The target was the flagellar secretion chaperone FliS from Paenibacillaceae: MIKSPYQKYQQAQAQTASKPKLLIMLYDGAIRFVKAGIEGIEEKDYQKANNNLCKAQAIVHELISSLNFDFPIAHELIVIYEYMLHSLIEANIKKNVTLAEEVLVHLADLRETWVEASRMPEAASGV

The starting design was a minibinder of 77 residues: MSPETKRFQRIASAILTGLARILKRIEEKAGGETSRRARRFKELFEEGLRIIRDSPDDPEKMAKVRELVEAIVRKML

The predicted pose of the binder on its target:
């Protein structure tokens, strides 16, 4: 079903107006794909494993591409994201559940960190 | 100390702790340059945690912690 122009506008506005919500949704998607990828490995359904782990990799690429390297702190986050991406790629190549589970731990920890960050007050009375 | 300042310090501690824990795992599992980068950044966040613990009323040190934490939050928002 084709979305109406109003629904397209609301989807775009939600993505634009709520970067913390969009970020958390990306983490939730990546977590879901990593979990499904692990299930695929354990079931020996390697098409399921490959499809889901590649989707998780695509989300990590989105997270990396969303970083603005004009700011110094992006260098710290890129170390984390690059390691996670490397681990996902290796987990998929080797069908290694342990590597994928390590990425899942990192994703969960980062998600929780950004939930806490979203509660940071913008200056005492600022925007 | 004001409730707002205590809330900031609690949230900042949670953020820095979460990032330092992740970087510690990467430091331990990765090799070479990735491990060295993870350790260096972990130490940056651990220093922020020490300032919150040991010098919560020092305005110069807490300003550095606030700058660090707000840069993290602004980048992700």
């Amino acid at each position: 079903m084709i979305k109406s122009p109003y629904q397209k506008y609301q989807q775009a506005q939600a993505q634009t107006a709520s970067k913390p919500k969009l970020l958390i949704m990306l983490y939730d998607g990546a977590i879901r794909f990593v979990k499904a990828g692990i299930e695929g490995i354990e079931e020996k359904d390697y098409q399921k494993a490959n499809n889901n782990l590649c989707k998780a990799q695509a989300i990590v690429h989105e997270l990396i591409s969303s970083l603005n390297f004009d700011f110094p702190i992006a260098h710290e986050l890129i170390v984390i994201y690059e390691y996670m991406l490397h681990s996902l790629i290796e987990a998929n190549i080797k069908k290694n559940v342990t590597l994928a589970e390590e990425v899942l731990v990192h994703l969960a920890d980062l998600r929780e960190t950004w939930v806490e960050a979203s509660r940071m007050p913008e200056a005492a009375s600022g925007v | 100390m004001s409730p707002e300042t205590k809330r900031f310090q609690r949230i900042a501690s949670a953020i820095l702790t979460g990032l330092a824990r992740i970087l510690k795992r990467i430091e331990e599992k990765a090799g070479g340059e990735t491990s060295r980068r993870a350790r260096r950044f972990k130490e940056l966040f651990e220093e922020g945690l020490r300032i919150i613990r040991d010098s919560p009323d020092d305005p110069e040190k807490m300003a550095k912690v606030r700058e660090l934490v707000e840069a993290i939050v602004r980048k992700m928002l």

The site was a largely helical surface of FliS, with nonpolar and aromatic residues such as Ile80, Tyr83, Trp114 and Met120 alongside the acidic Glu82, Glu102 and Asp109. The binder's first helix ran from target Met120 to Tyr83, its second lay against target Glu76 and Val79, and its third reached target Trp114 and the loop around Asn68.

All structures and binding outcomes here were computational predictions, and none was measured. Each round compared an edited design with the current lead, meaning the best design up to that point.

## Round 1: Ala71Ile

Ala71Ile, in the binder's third helix, scored about level with the starting design. Both side chains rested against target Ile73, so the extra bulk found no new partner, while binder Lys75 lost contact with target Ile73 and Ala74. Alanine stayed.

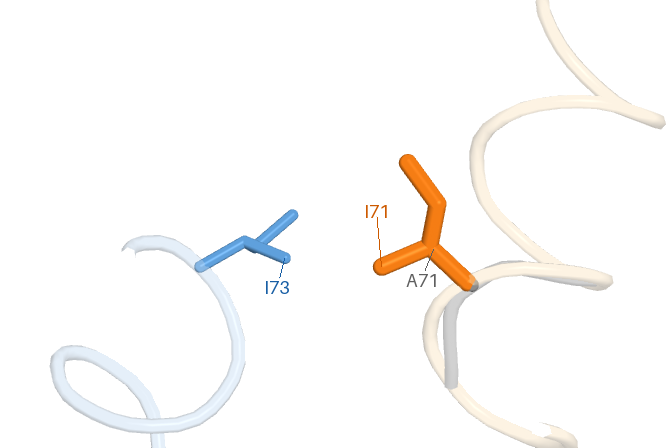
Ala71Ile beside target Ile73, with the old side chain in gray, the new one in orange and the target in blue. Dashes in these pictures mark polar contacts in a single prediction; the discussion ignores those that don't recur across predictions.

## Round 2: Arg21Tyr

With Arg21Tyr in the first helix, the design scored below the current lead. Arginine had formed a salt bridge with target Asp109, which tyrosine only grazed. Losing that charge pair was the likely cost, and the edit was dropped.

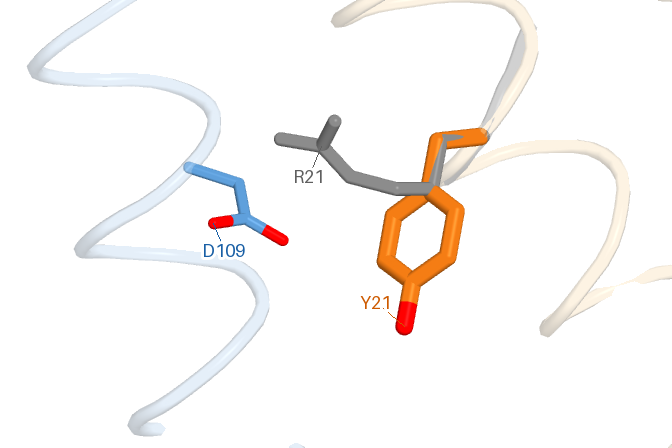
Arg21Tyr shown with target Asp109.

## Round 3: Arg21Lys

Arg21Lys, at the same position, roughly tied with the current lead. Lysine preserved the salt bridge to target Asp109, although binder Ala71 slipped away from target Ile73. Together with the tyrosine result, this suggested that positive charge mattered more here than exact shape. Arginine remained.

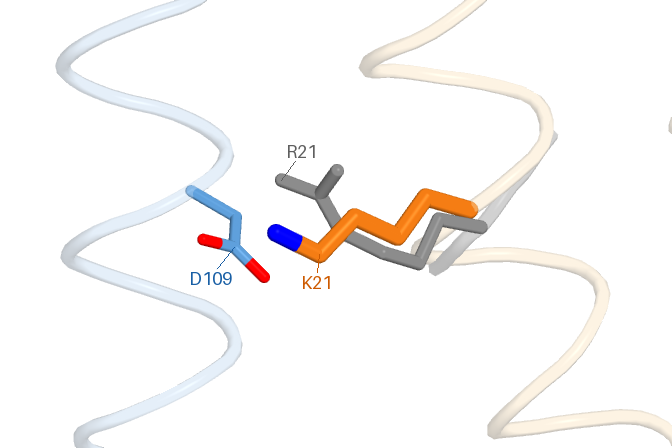
Arg21Lys next to target Asp109.

## Round 4: Lys75Ala

Lys75Ala, near the end of the third helix, scored above the current lead and was carried forward. Lysine had touched target Leu67, Asn68, Phe71, Ile73 and Ala74, and had hydrogen bonded to the Asn68 backbone. Alanine kept the Ala74 contact and bonded to Asn68 backbone to backbone. A small residue may have let the helix settle against this loop without confining a long, charged side chain.

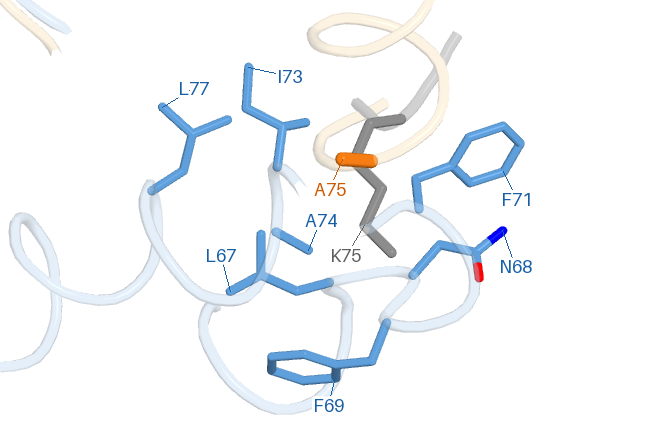
Lys75Ala among target Leu67, Asn68, Phe71, Ile73 and Ala74.

## Round 5: Ile26Ser

The first-helix edit Ile26Ser scored far below the current lead and was discarded. Isoleucine had lain against target Ile80 and Tyr83, whereas serine reached only Tyr83. Binder Arg25 also lost its salt bridge to target Asp109 and its contact with His106. The small polar side chain probably left a hydrophobic patch poorly covered and unsettled its neighbours.

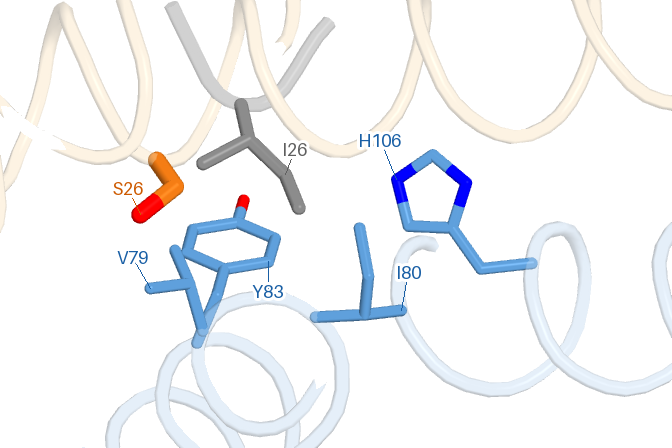
Ile26Ser with target Val79, Ile80, Tyr83 and His106.

## Round 6: Arg40Val

Arg40Val, in the second helix, made no appreciable difference and was not kept. Neither residue held a steady contact with FliS, which may explain the tolerance. Elsewhere, binder Arg37 lost its salt bridge to target Glu82, while binder Ile15 and Leu77 gained packing.

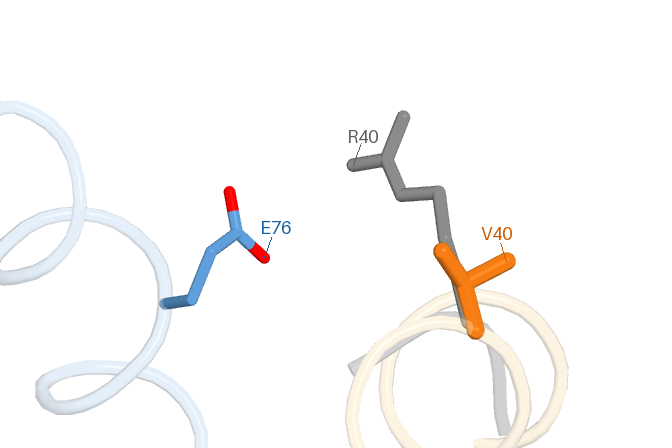
Arg40Val shown with target Glu76.

## Round 7: Lys29Ile

Lys29Ile, at the end of the first helix, came in below the current lead. It traded a salt bridge with target Glu102 for packing against target Tyr83, and several contacts shifted along the helix. The nonpolar contact apparently could not replace the charge pair, so lysine stayed.

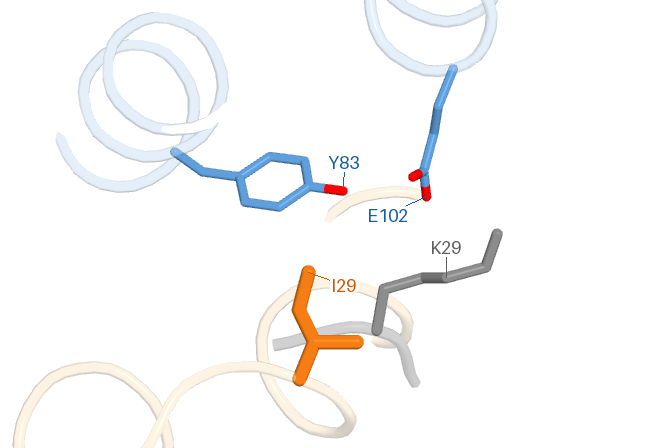
Lys29Ile with target Tyr83 and Glu102.

## Round 8: Ala71Phe

Ala71Phe scored on a par with the current lead. Alanine by now only brushed target Phe71 and Ile73, and the new ring settled against target Phe71. As with isoleucine, a larger hydrophobic group at this third-helix position brought no clear predicted benefit, and it was not retained.

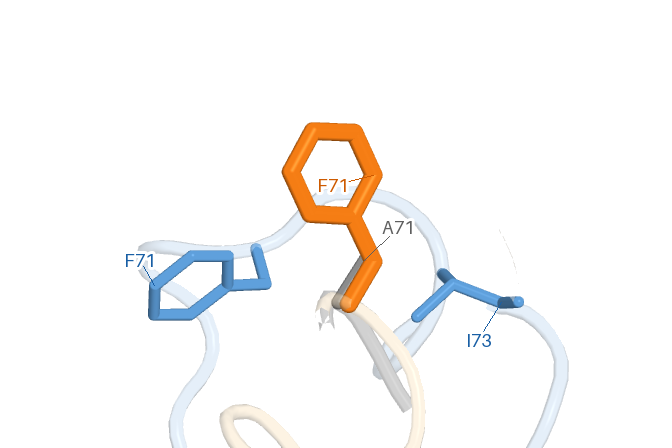
Binder edit Ala71Phe beside target Phe71 and Ile73.

## Round 9: Met76Gln

Met76Gln, in the third helix, scored above the current lead and joined Lys75Ala. Methionine had sat among target Leu67, Leu77, Tyr81 and Trp114. Glutamine touched target Leu23, Leu67, Tyr81 and Trp114, and hydrogen bonded to Ser66 and Tyr81. Farther away, binder Arg7 gained a hydrogen bond to the backbone of target Arg119. An amide suits a pocket that offers hydroxyl groups, but the gain could also have come from removing methionine and letting the binder resettle.

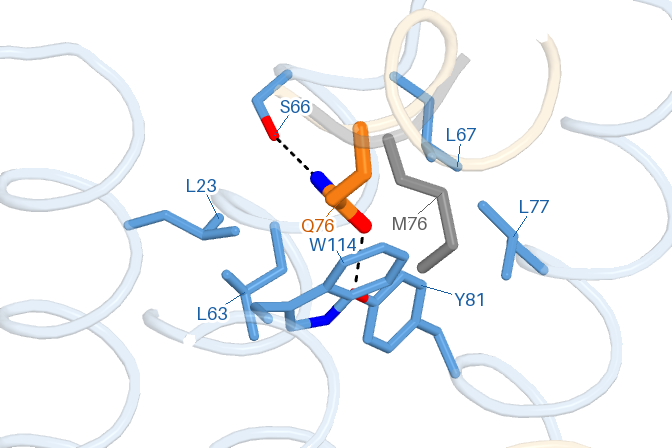
Met76Gln among target Leu23, Ser66, Leu67, Leu77, Tyr81 and Trp114.

## Round 10: Gln76Gly

Gln76Gly left the design about even with the current lead. Glycine gave up both side-chain hydrogen bonds and scarcely reached the pocket, and binder Leu77 lost contact with target Leu23. The contacts did not explain the tie, which hinted that removing methionine had mattered more than adding those bonds. Glutamine stayed.

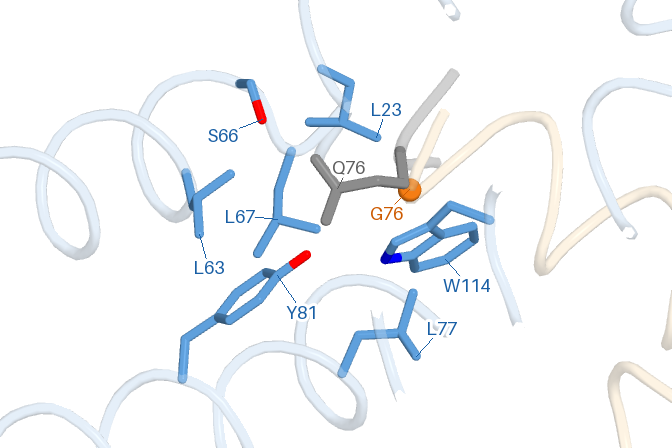
Gln76Gly with target Leu23, Ser66, Leu67, Tyr81 and Trp114.

## Round 11: Leu19Tyr

In the first helix, Leu19Tyr scored neither clearly above nor below the current lead. Leucine had touched target Leu77 and Thr113. Tyrosine met target Leu77, Ile80, Leu110 and Trp114, with a hydrogen bond to the last. Binder Arg7 and Ile11, however, both lost their hold on target Arg119, perhaps offsetting the gains. Leucine was retained.

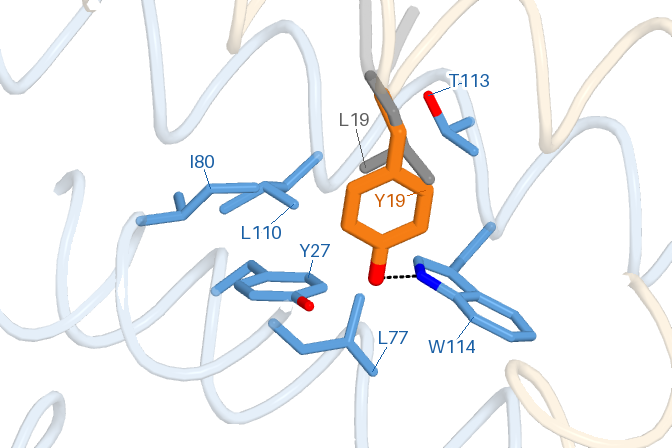
Leu19Tyr among target Leu77, Ile80, Leu110, Thr113 and Trp114.

## Round 12: Arg21Lys

Arg21Lys, now made on top of Lys75Ala/Met76Gln, again roughly matched the current lead and was not adopted. Lysine lay against target Asp109 and maintained the salt bridge, supporting the idea that either positive side chain could serve.

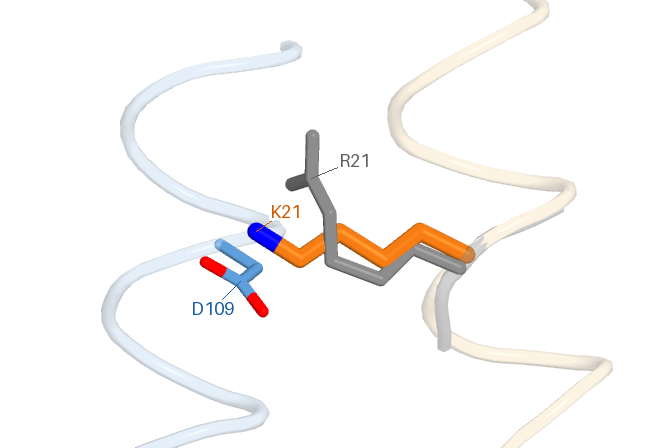
Arg21Lys alongside target Asp109.

## Round 13: Leu23Phe

Leu23Phe, in the binder's first helix, produced essentially no change. The ring kept leucine's contact with target Ile80 and added Val79, but binder Arg37 lost target Val79 and binder Ile22 lost target His106. Packing seemed merely to have been redistributed, and leucine stayed.

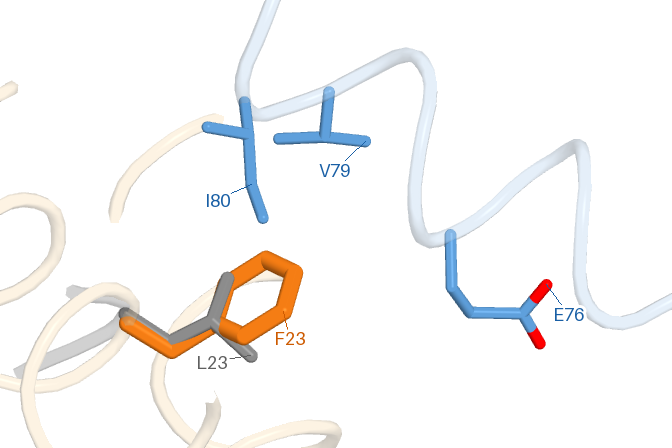
Leu23Phe with target Glu76, Val79 and Ile80.

## Round 14: Thr34Trp

The second-helix edit Thr34Trp finished about level with the current lead and was set aside. Threonine had hardly reached target Val79 and Tyr83, while tryptophan spread across Glu82, Tyr83 and His86. Covering this additional surface appeared to be worth little.

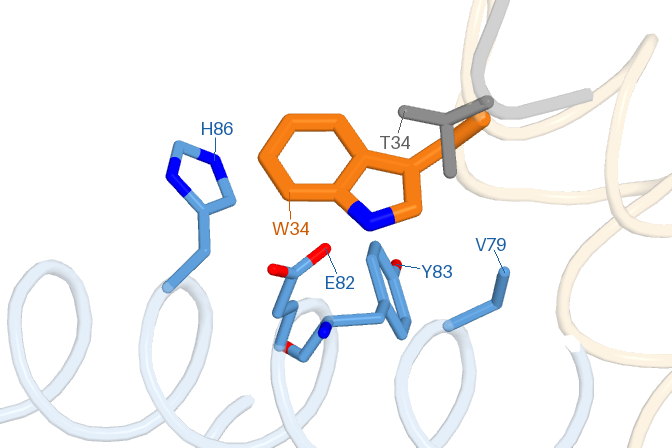
Thr34Trp beside target Val79, Glu82, Tyr83 and His86.

## Round 15: Ile15Arg

Ile15Arg, in the first helix, put the design far below the current lead. Arginine still touched target Thr113 and Ala117, but neither offered a countercharge, and burying an unpaired charge was probably costly. Binder Ile11, Ala14 and Leu19 also lost contacts with target Arg119, Glu116 and Leu77, respectively, as if the longer side chain had displaced the helix. Isoleucine remained.

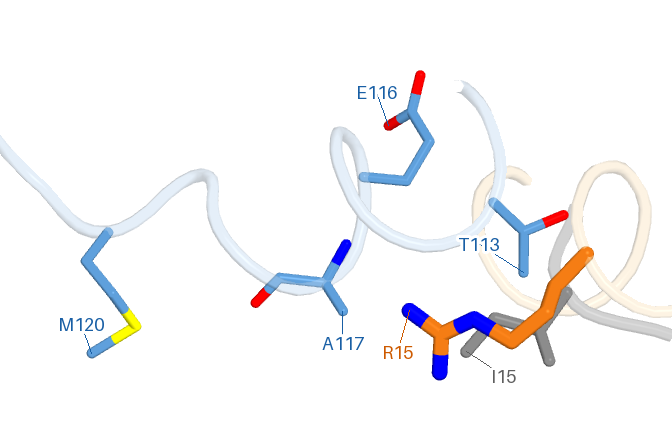
Ile15Arg with target Thr113, Glu116, Ala117 and Met120.

## Round 16: Phe41Leu

With Phe41Leu in the second helix, the design scored above the current lead and replaced it. Phenylalanine had touched target Glu76 and Val79, whereas leucine touched target Glu76 and Leu77. Binder Phe45 also reached target Leu77, and binder Arg37 regained its salt bridge to target Glu82, though it lost a hydrogen bond to the target His75 backbone. The smaller hydrophobic residue may have seated this helix more comfortably.

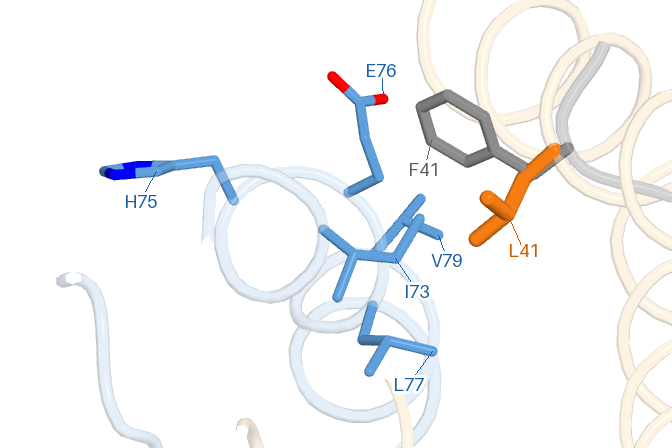
Phe41Leu among target Ile73, His75, Glu76, Leu77 and Val79.

## Round 17: Thr34Ile

Thr34Ile scored much the same as the current lead, so threonine stayed. Isoleucine turned a glancing contact with target Tyr83 into steady packing. As with tryptophan, more contact from this second-helix position seemed to add little.

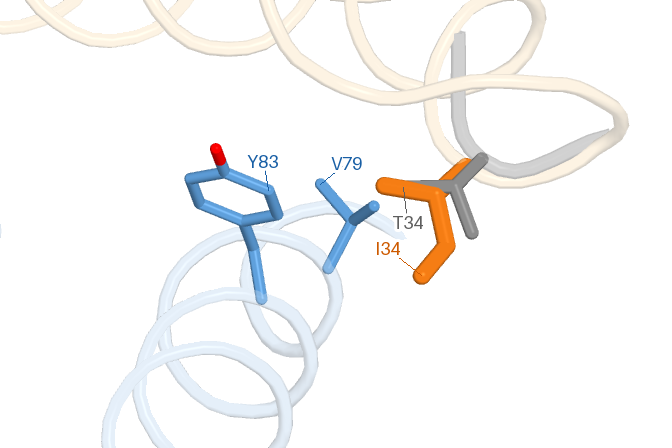
Thr34Ile next to target Val79 and Tyr83.

## Round 18: Leu77Gln

Leu77Gln, at the binder's C terminus, ended in a near tie and was not taken up. Leucine had rested on target Pro20, Leu23 and Ala117, while glutamine only skimmed target Lys19 and Pro20. Binder Val73 picked up target Ala117, which may have compensated.

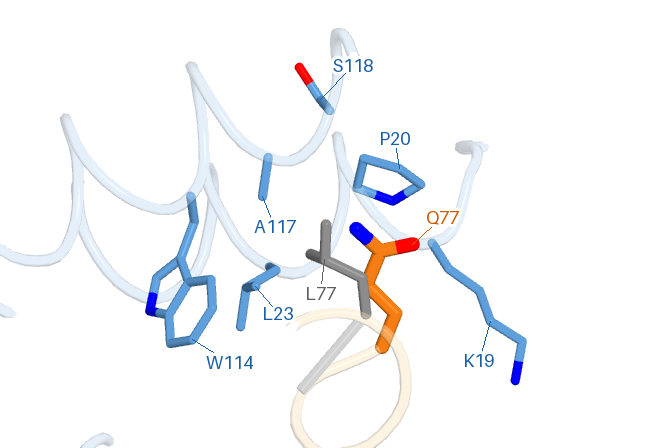
Binder edit Leu77Gln with target Lys19, Pro20, Leu23 and Ala117.

## What the predictions favored

The best design carried Phe41Leu/Lys75Ala/Met76Gln and scored far above the start, with a confidently predicted interface.

Its sequence was: MSPETKRFQRIASAILTGLARILKRIEEKAGGETSRRARRLKELFEEGLRIIRDSPDDPEKMAKVRELVEAIVRAQL

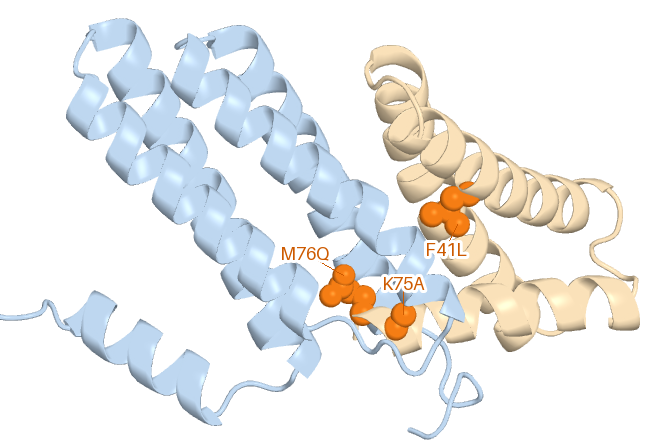
The whole final complex, with FliS in pale blue, the binder in pale orange and side chains that differ from the start as orange spheres.

The predictions favored a first helix with a hydrophobic face and positive charges alongside it. Binder Ile15 sat on target Thr113 and Ala117, and binder Ile26 on target Ile80 and Tyr83. Arginine or lysine at binder position 21 paired with target Asp109, and binder Lys29 with target Glu102. Binder Ile22 and Arg25 also contributed contacts, though neither was edited.

On the other helices, the predictions preferred leucine to phenylalanine at binder position 41, alanine to lysine at 75, and glutamine to methionine at 76, where glycine did about as well as glutamine. Extra bulk at binder positions 19, 23, 34 and 71 brought no clear gain. The edits to avoid for predicted binding were those that removed the positive charge at 21 or 29 and, above all, those that put a long charged residue at 15 or a small polar one at 26.